# Reading a minibinder's interface with archease

Let us begin with a glutamate. It sat in the middle of our site, on a helix where acidic and hydrophobic side chains lay side by side, with a strand on one flank and loops on the other. The target was the protein archease from Methanococcales, and the binder was an 81-residue minibinder.

Here was the target: MYEYFETMADMGIIAKGNTLNEAFSESAKALTNLMVDINTIEKKIKKQFTISSEDEYSLLYDFLTELLILIDSEFSLFCQYDIDITVHKNNENEQEYILKCVAYGEELDKTKHQPKEEVKAITYHKMEIKNDNNEYNIRFIVDL

And here was the starting binder: VAGSLFDDDEDLTDEELLEQLEKRLDFIIYRFEKKLERYRRRGRGFERLARELGRRYGRYLEKAIEKYVERFERLAERRAQ

A model of the two together, with the target as the first chain:
Amino acid sequence: MYEYFETMADMGIIAKGNTLNEAFSESAKALTNLMVDINTIEKKIKKQFTISSEDEYSLLYDFLTELLILIDSEFSLFCQYDIDITVHKNNENEQEYILKCVAYGEELDKTKHQPKEEVKAITYHKMEIKNDNNEYNIRFIVDL
Amino acid sequence: VAGSLFDDDEDLTDEELLEQLEKRLDFIIYRFEKKLERYRRRGRGFERLARELGRRYGRYLEKAIEKYVERFERLAERRAQ
């Protein structure tokens, strides 16, 4: 589940899930739906990528930014994000978050996919990741 | 970055289209450098991780360039008509 909240020159997103994986997936869907109606995207191709980060906030930022790069560089849109996040400590006792993503979608078709908002960047501004009563809540703001 | 996906090529000069490409490449390179530095600070497995990262971001750069070359070609064709 995801929701939007308005700001002056930005867009705020709230995404929820019963797991961190699901909340990240909803965050990616919300980002996608901001750019185009996600329901117009068919699952014809898949792309895989892996992100490594130091904490949950960096992981979210890197994941969503990597998604923007992937969409833009391949001229493709995605509607489903299968996410597997694991956490472990390396030999130097530092936490490492690893996110594996399989994204399903199709190449951009300007006759089919109608543009909505132009997303310029993901920001750390007011970013929040909370787990309250077995529900993960993610809030982040994007520049339009 | 992602917002330019829907831009109409007919509205852009050659310089504007090139500027879009440059900004796109700069963003991809910036992300690569940031991730590479994080791998370097960790130290362990740096060479393997850096090589994998280089291959992935190399593909991102290649794809971005290919798409913009296609846009340049379409624009040139329309102007020749």

Every structure and every effect on binding came from a prediction model, so take them as plausible guesses rather than measurements.

That glutamate was the target's Glu66, and the binder's second helix met it with Arg56, Tyr57 and Tyr60. The first helix offered arginines to target Asp62 and Asp72, while the N-terminal loop reached toward the target's loops. Each variant was compared with its parent, meaning the best design up to that point.

## Target Asp72 and the N-terminal loop

We start with R24Y+R44N+Y57M. In the binder, Arg24 had formed a salt bridge with target Asp72, Arg44 had sat between the helices without a lasting contact, and Tyr57 had hydrogen-bonded to target Glu66. The variant was a poorer predicted binder. The model could not place it reliably. Losing the salt bridge or the tyrosine ring may have mattered, but the mutations could not be separated.

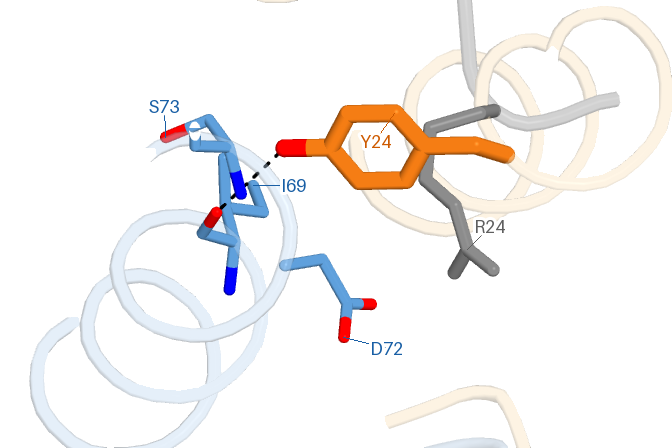
R24Y beside target Ile69, Asp72 and Ser73, with the old side chain in gray, the new one in orange and the target's residues in blue. Throughout, dashed lines are the polar contacts of just the one model drawn; some don't hold up in repeat predictions, and the text doesn't count them.

L5P changed a loop leucine that had rested against target Ile71, Asp72 and Phe75. Predicted affinity increased, and this became the parent. Proline kept those partners, while the binder's Ala2 gained a backbone hydrogen bond with target Lys120, Ser4 gained one with target Asp72, and Phe6 reached target Gln114. Proline restricts the backbone, so it probably steadied the loop in a useful shape.

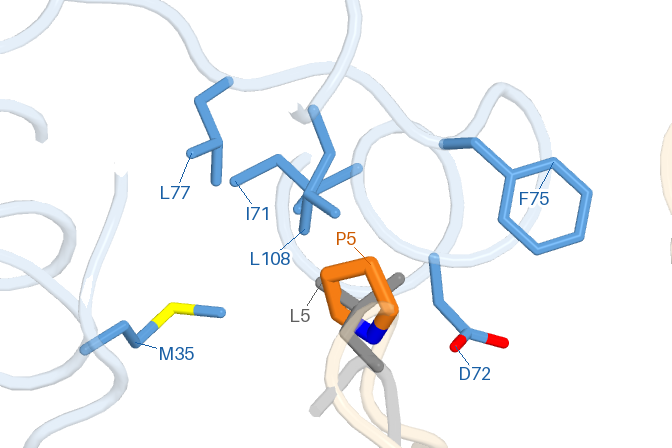
L5P among target Ile71, Asp72, Phe75 and Leu108.

A2G removed the methyl group of Ala2, which had touched target Leu68 and paired its backbone with target Lys120. By the model, this variant was less likely to bind. No dependable arrangement emerged. Glycine offers less surface and more freedom, and either could have loosened the end of the loop.

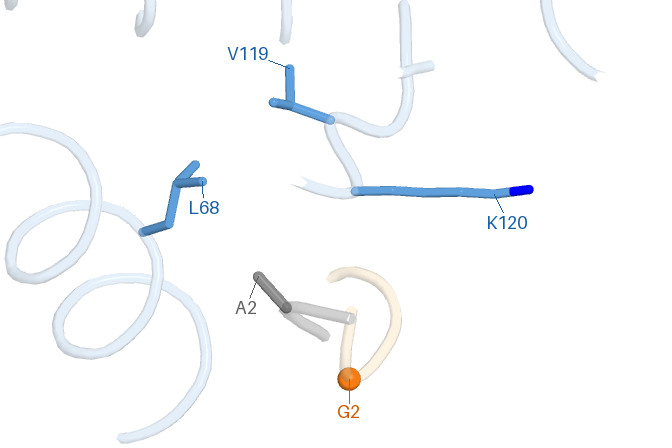
A2G near target Leu68, Val119 and Lys120.

## Aromatic rings along the interface

Now consider F6L+R24H+K67F. The binder's Phe6 had nestled among target Val36, Leu77, Leu108, His113, Gln114 and Pro115. Its Arg24 and its second-helix Lys67 had both paired with target Asp72, the lysine also leaning on target Phe75. Predicted affinity decreased sharply. There was no trustworthy complex to inspect, but removing a well-enclosed ring and positive charges beside an acid gave several possible causes.

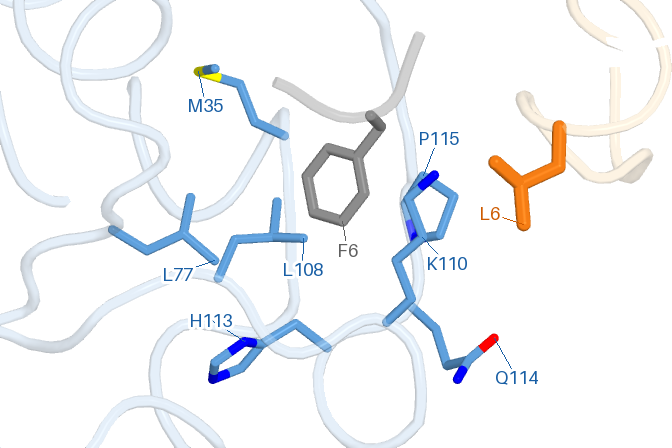
F6L, with the variant laid onto the parent's pose, near target Leu77, Leu108, His113 and Pro115.

Y39F+Y57S altered a tyrosine on each binder helix. Tyr39 had only grazed target Ser52, whereas Tyr57 had lain against target Glu66 and Ile69, hydrogen-bonding to the glutamate. This was a much poorer predicted binder, and its placement was uncertain. Serine's inability to fill the space of a ring seemed the likelier cause, though neither mutation was tested alone.

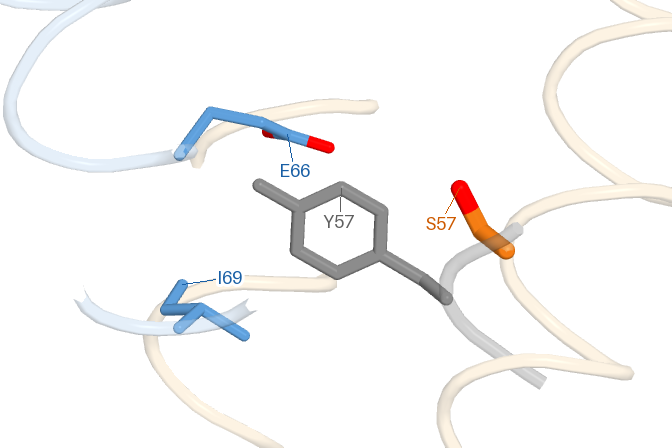
Y57S, with the variant laid onto the parent's pose, beside target Glu66 and Ile69.

K67Y changed just the lysine that had bridged to target Asp72 and touched target Phe75. The model judged the variant far less likely to bind and found no convincing position for it. An aromatic neighbor is tempting to match with another ring, but perhaps this spot had no suitable room for one.

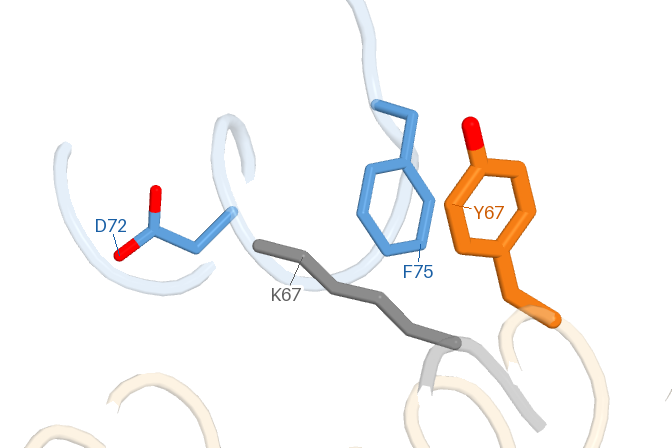
K67Y beside target Asp72 and Phe75.

F6Y added a hydroxyl to the ring held among target Val36, Leu108, Pro115 and their neighbors. Predicted affinity decreased steeply. Without a reliable structure we can only infer why: a snug, largely nonpolar pocket may have offered the hydroxyl neither space nor a partner.

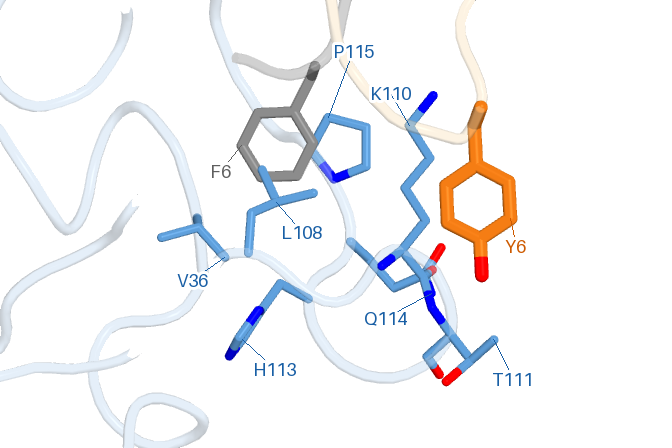
F6Y, with the variant laid onto the parent's pose, among target Val36, Leu108, His113 and Pro115.

## The acidic helix and the loop pocket

Next came E33L+K35R+G45D. Of these binder residues, only Lys35, on the first helix, had steadily engaged the target, hydrogen-bonding to its Ser52 backbone and Ser53 and pairing with its Asp62. The variant was a better predicted binder, and all three mutations were carried forward. Arg35 lay along target Asp62 and formed a salt bridge with target Glu66, while Leu33 and Asp45 made no lasting contact. Arginine's reach plausibly suited the neighboring acids, but the other mutations may have contributed indirectly.

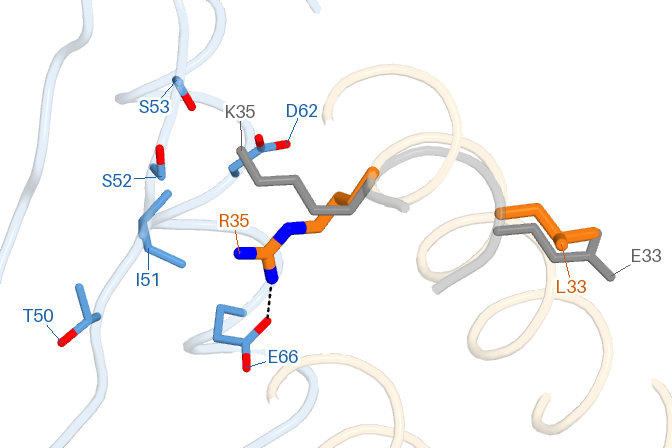
K35R and E33L, with target Ser52, Ser53, Asp62 and Glu66.

F6L+R56K changed the pocket phenylalanine together with Arg56, which had paired with target Glu66 and hydrogen-bonded to the backbone of target Thr50. This variant was far less likely to bind, by the model. It could not be positioned with confidence, and this result alone could not say which seemingly mild mutation was responsible.

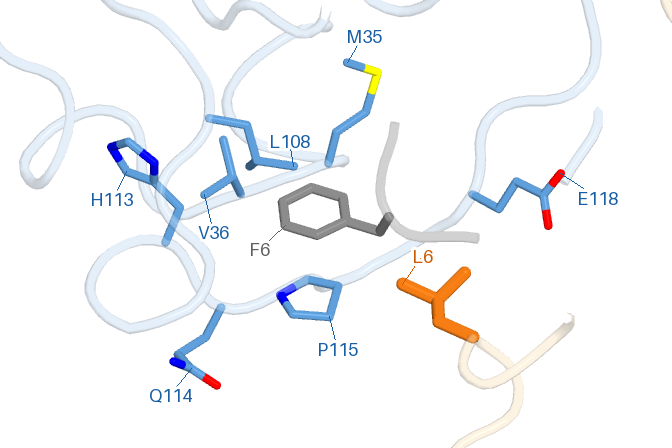
F6L, with the variant laid onto the parent's pose, near target Val36, Leu108, His113 and Pro115.

Then F6L appeared alone, replacing the ring that had spanned the target pocket from Leu77 to Gln114. Predicted affinity decreased greatly. Leucine still touched target Val36, Leu108, His113 and Pro115, but no longer Leu77 or Gln114, and binder Ser4 lost its backbone hydrogen bond to target Asp72. New contacts from binder Arg24 and Arg35 did not compensate. The pocket apparently needed the broad, flat ring, and F6L could have sufficed to sink both earlier combinations containing it.

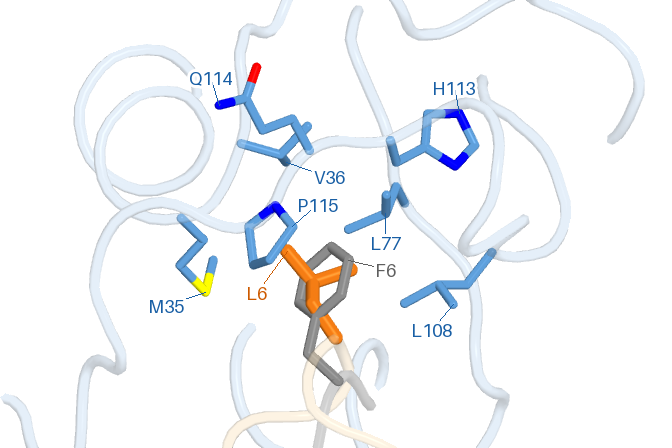
F6L among target Val36, Leu77, Leu108, His113, Gln114 and Pro115.

R31Q neutralized a first-helix arginine that had paired with target Asp62 and lain across target Tyr61, Thr65 and Ile69. Predicted affinity increased, giving a new parent. Glutamine stayed against target Thr65 and Ile69 without the salt bridge. Binder Tyr57 also lost its hydrogen bond to target Glu66, and binder Arg42 its packing against target Glu96. The contacts did not explain the gain, although with binder Arg35 and Arg38 nearby, the mutation may have relieved crowded positive charge.

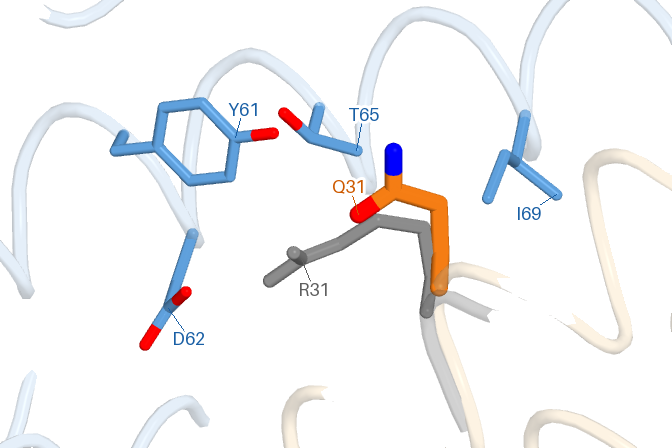
R31Q facing target Tyr61, Asp62, Thr65 and Ile69.

## Around target Glu74, Phe75 and Lys120

In S4N+R59H, the loop serine had touched target Glu118 and bonded through its backbone to target Asp72, while the second-helix arginine had merely brushed target Glu74. By the model, the variant was more likely to bind, and both mutations were kept. Asn4 preserved the serine's contacts, and His59 hydrogen-bonded to target Glu74. Binder Ala2 settled against target Lys120, and Pro5 traded target Ile71 for Leu108. Either the new bond or the adjusted loop could have helped.

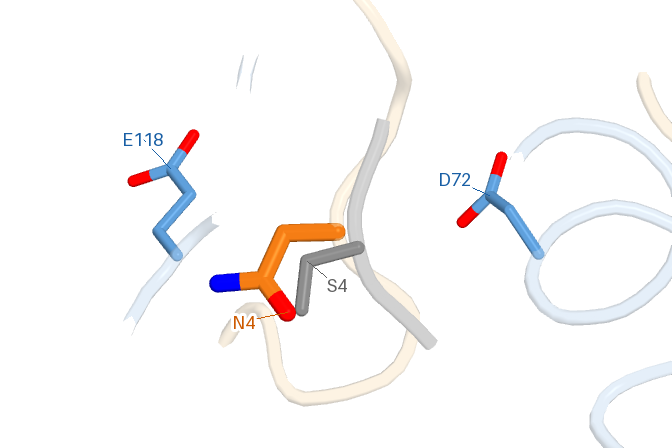
S4N with target Asp72 and Glu118.

K67N revisited the binder's Lys67, which in this parent had touched only target Phe75. Predicted affinity was essentially unchanged, so the parent stayed. Asparagine maintained that contact, and binder Pro5 also reached the same ring. Charge seemed dispensable here, at least in this parent, which pointed toward bulk as the earlier tyrosine's problem.

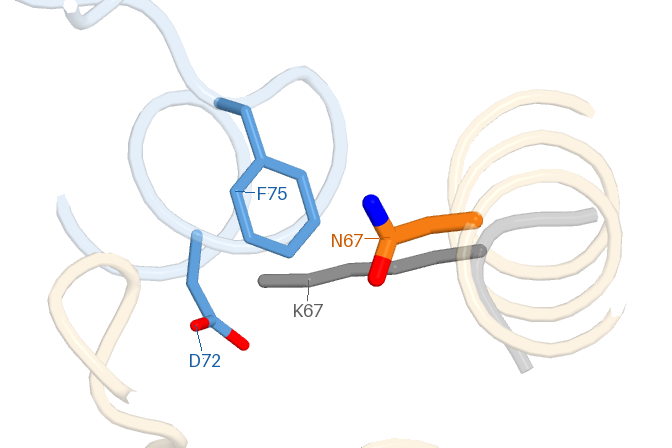
K67N beside target Asp72 and Phe75.

A2G then recurred, with the alanine now resting on both Leu68 and Lys120 of the target and still bonded to the latter's backbone. The result was a poorer predicted binder. Glycine held no steady contact, although binder Tyr57 regained its hydrogen bond to target Glu66. Notice that even the backbone bond went: the methyl group probably helped hold the main chain in place.

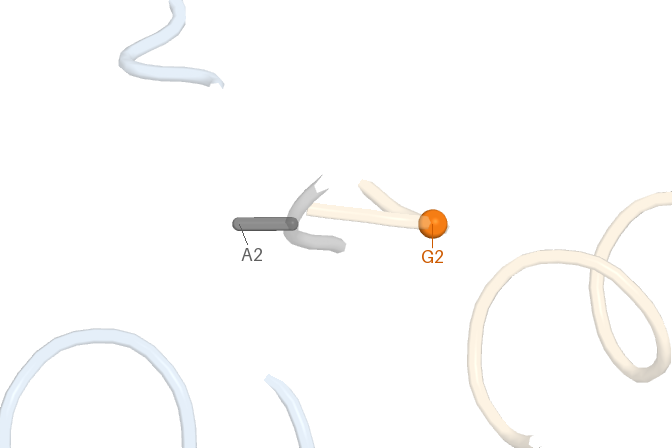
A2G, with the parent laid onto the new pose and no target residue close enough to be drawn.

## Along the target's strand

P5F+Y39R+K63R spanned the interface. The binder's Pro5 had touched target Asp72 and Leu108, Tyr39 had hydrogen-bonded to the backbone of target Ser52, and Lys63 had rested on target Ser73. This was a far poorer predicted binder. Yet Phe5 reached target Met35, Ile71, Leu77 and Leu108, Arg39 engaged target Ser52 more extensively, and Arg63 kept the lysine's partner. Elsewhere, binder Phe6 lost target Val36, Phe27 lost target Thr65, and Arg35 lost its bond to the backbone of target Asp62. Giving up the proline may have unsettled the fit, though its share was not isolated.

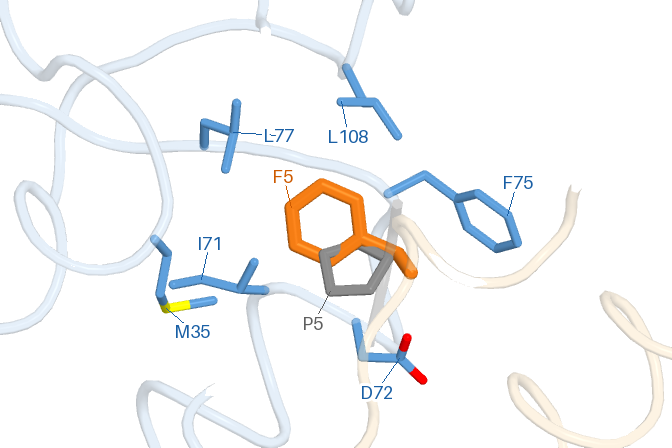
P5F among target Met35, Ile71, Leu77 and Leu108.

R56K, on its own, replaced the arginine that had linked the target's Thr50 backbone and Glu66. The variant was about as likely to bind as the parent, by the model, and was not adopted. Lysine reproduced the hydrogen bond, the packing and the salt bridge, suggesting that either long, positive side chain could serve.

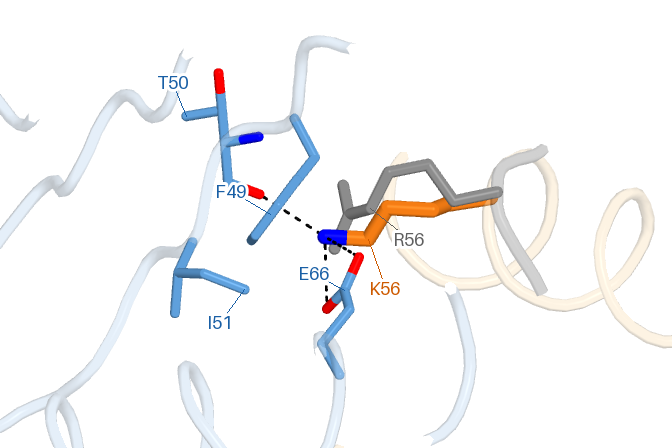
R56K near target Phe49, Thr50, Ile51 and Glu66.

L49E+R56Y+K63R lay entirely on the second helix. Leu49 had skimmed target Ser52 and Glu96, Arg56 had held target Thr50 and Glu66, and Lys63 had touched target Ser73. Predicted affinity decreased. Glu49 put negative charge beside target Glu96, and Tyr56 lost the arginine's interactions, only brushing target Gln48 and Phe49. Arg63 added a hydrogen bond to the backbone of target Ser73, amid mixed changes elsewhere. Repulsion and the missing salt bridge were both plausible causes.

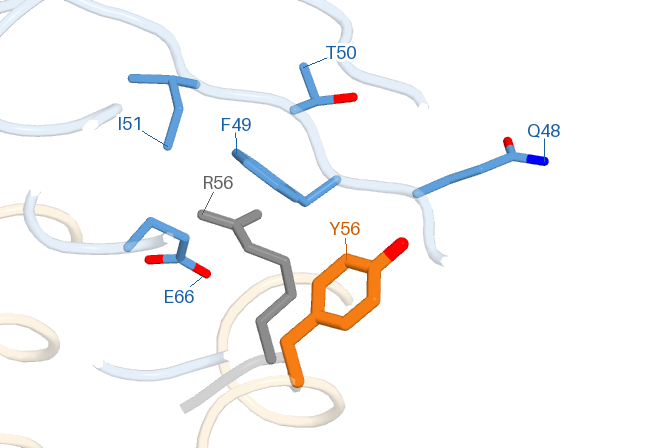
R56Y near target Gln48, Phe49, Thr50 and Glu66.

## The whole interface

The best design carried S4N+L5P+R31Q+E33L+K35R+G45D+R59H. It was a far better predicted binder than the starting design, with a confidently modelled interface.

Its sequence was: VAGNPFDDDEDLTDEELLEQLEKRLDFIIYQFLKRLERYRRRGRDFERLARELGRRYGHYLEKAIEKYVERFERLAERRAQ

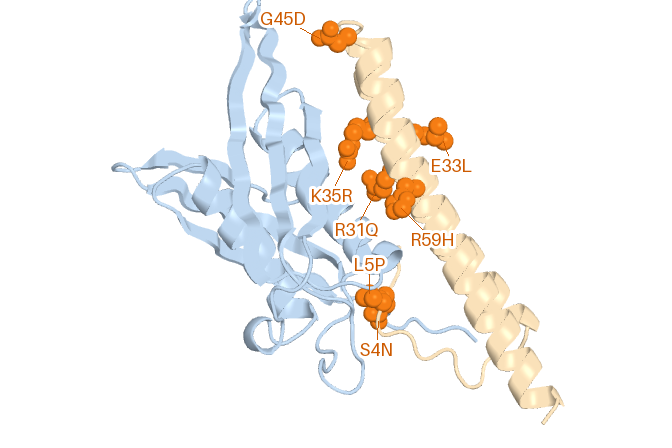
The whole final complex, with the target in pale blue, the binder in pale orange and the side chains that differ from the start as orange spheres.

So what did archease want from a binder? In the N-terminal loop, the predictions favored phenylalanine at position 6 to fill the pocket, proline at 5, presumably to set the backbone, and alanine at 2 against target Leu68 and Lys120.

Along the helices, they favored well-placed positive charge: arginine or lysine at 56 for target Glu66, but neutral glutamine over arginine at 31. The best design also used Arg35 for target Asp62 and Glu66, and His59 for target Glu74, though each arrived with other mutations. It retained Arg24 beside target Asp72, and the rings of Phe27, Tyr57 and Tyr60 over target Ile69, none of them tested alone.

The predictions disfavored leucine or tyrosine at binder position 6, glycine at 2 and tyrosine at 67. With less certainty, because the mutations came in groups, they also argued against removing the ring at 57, putting one at 5 or 56, or setting an acid at 49 beside target Glu96.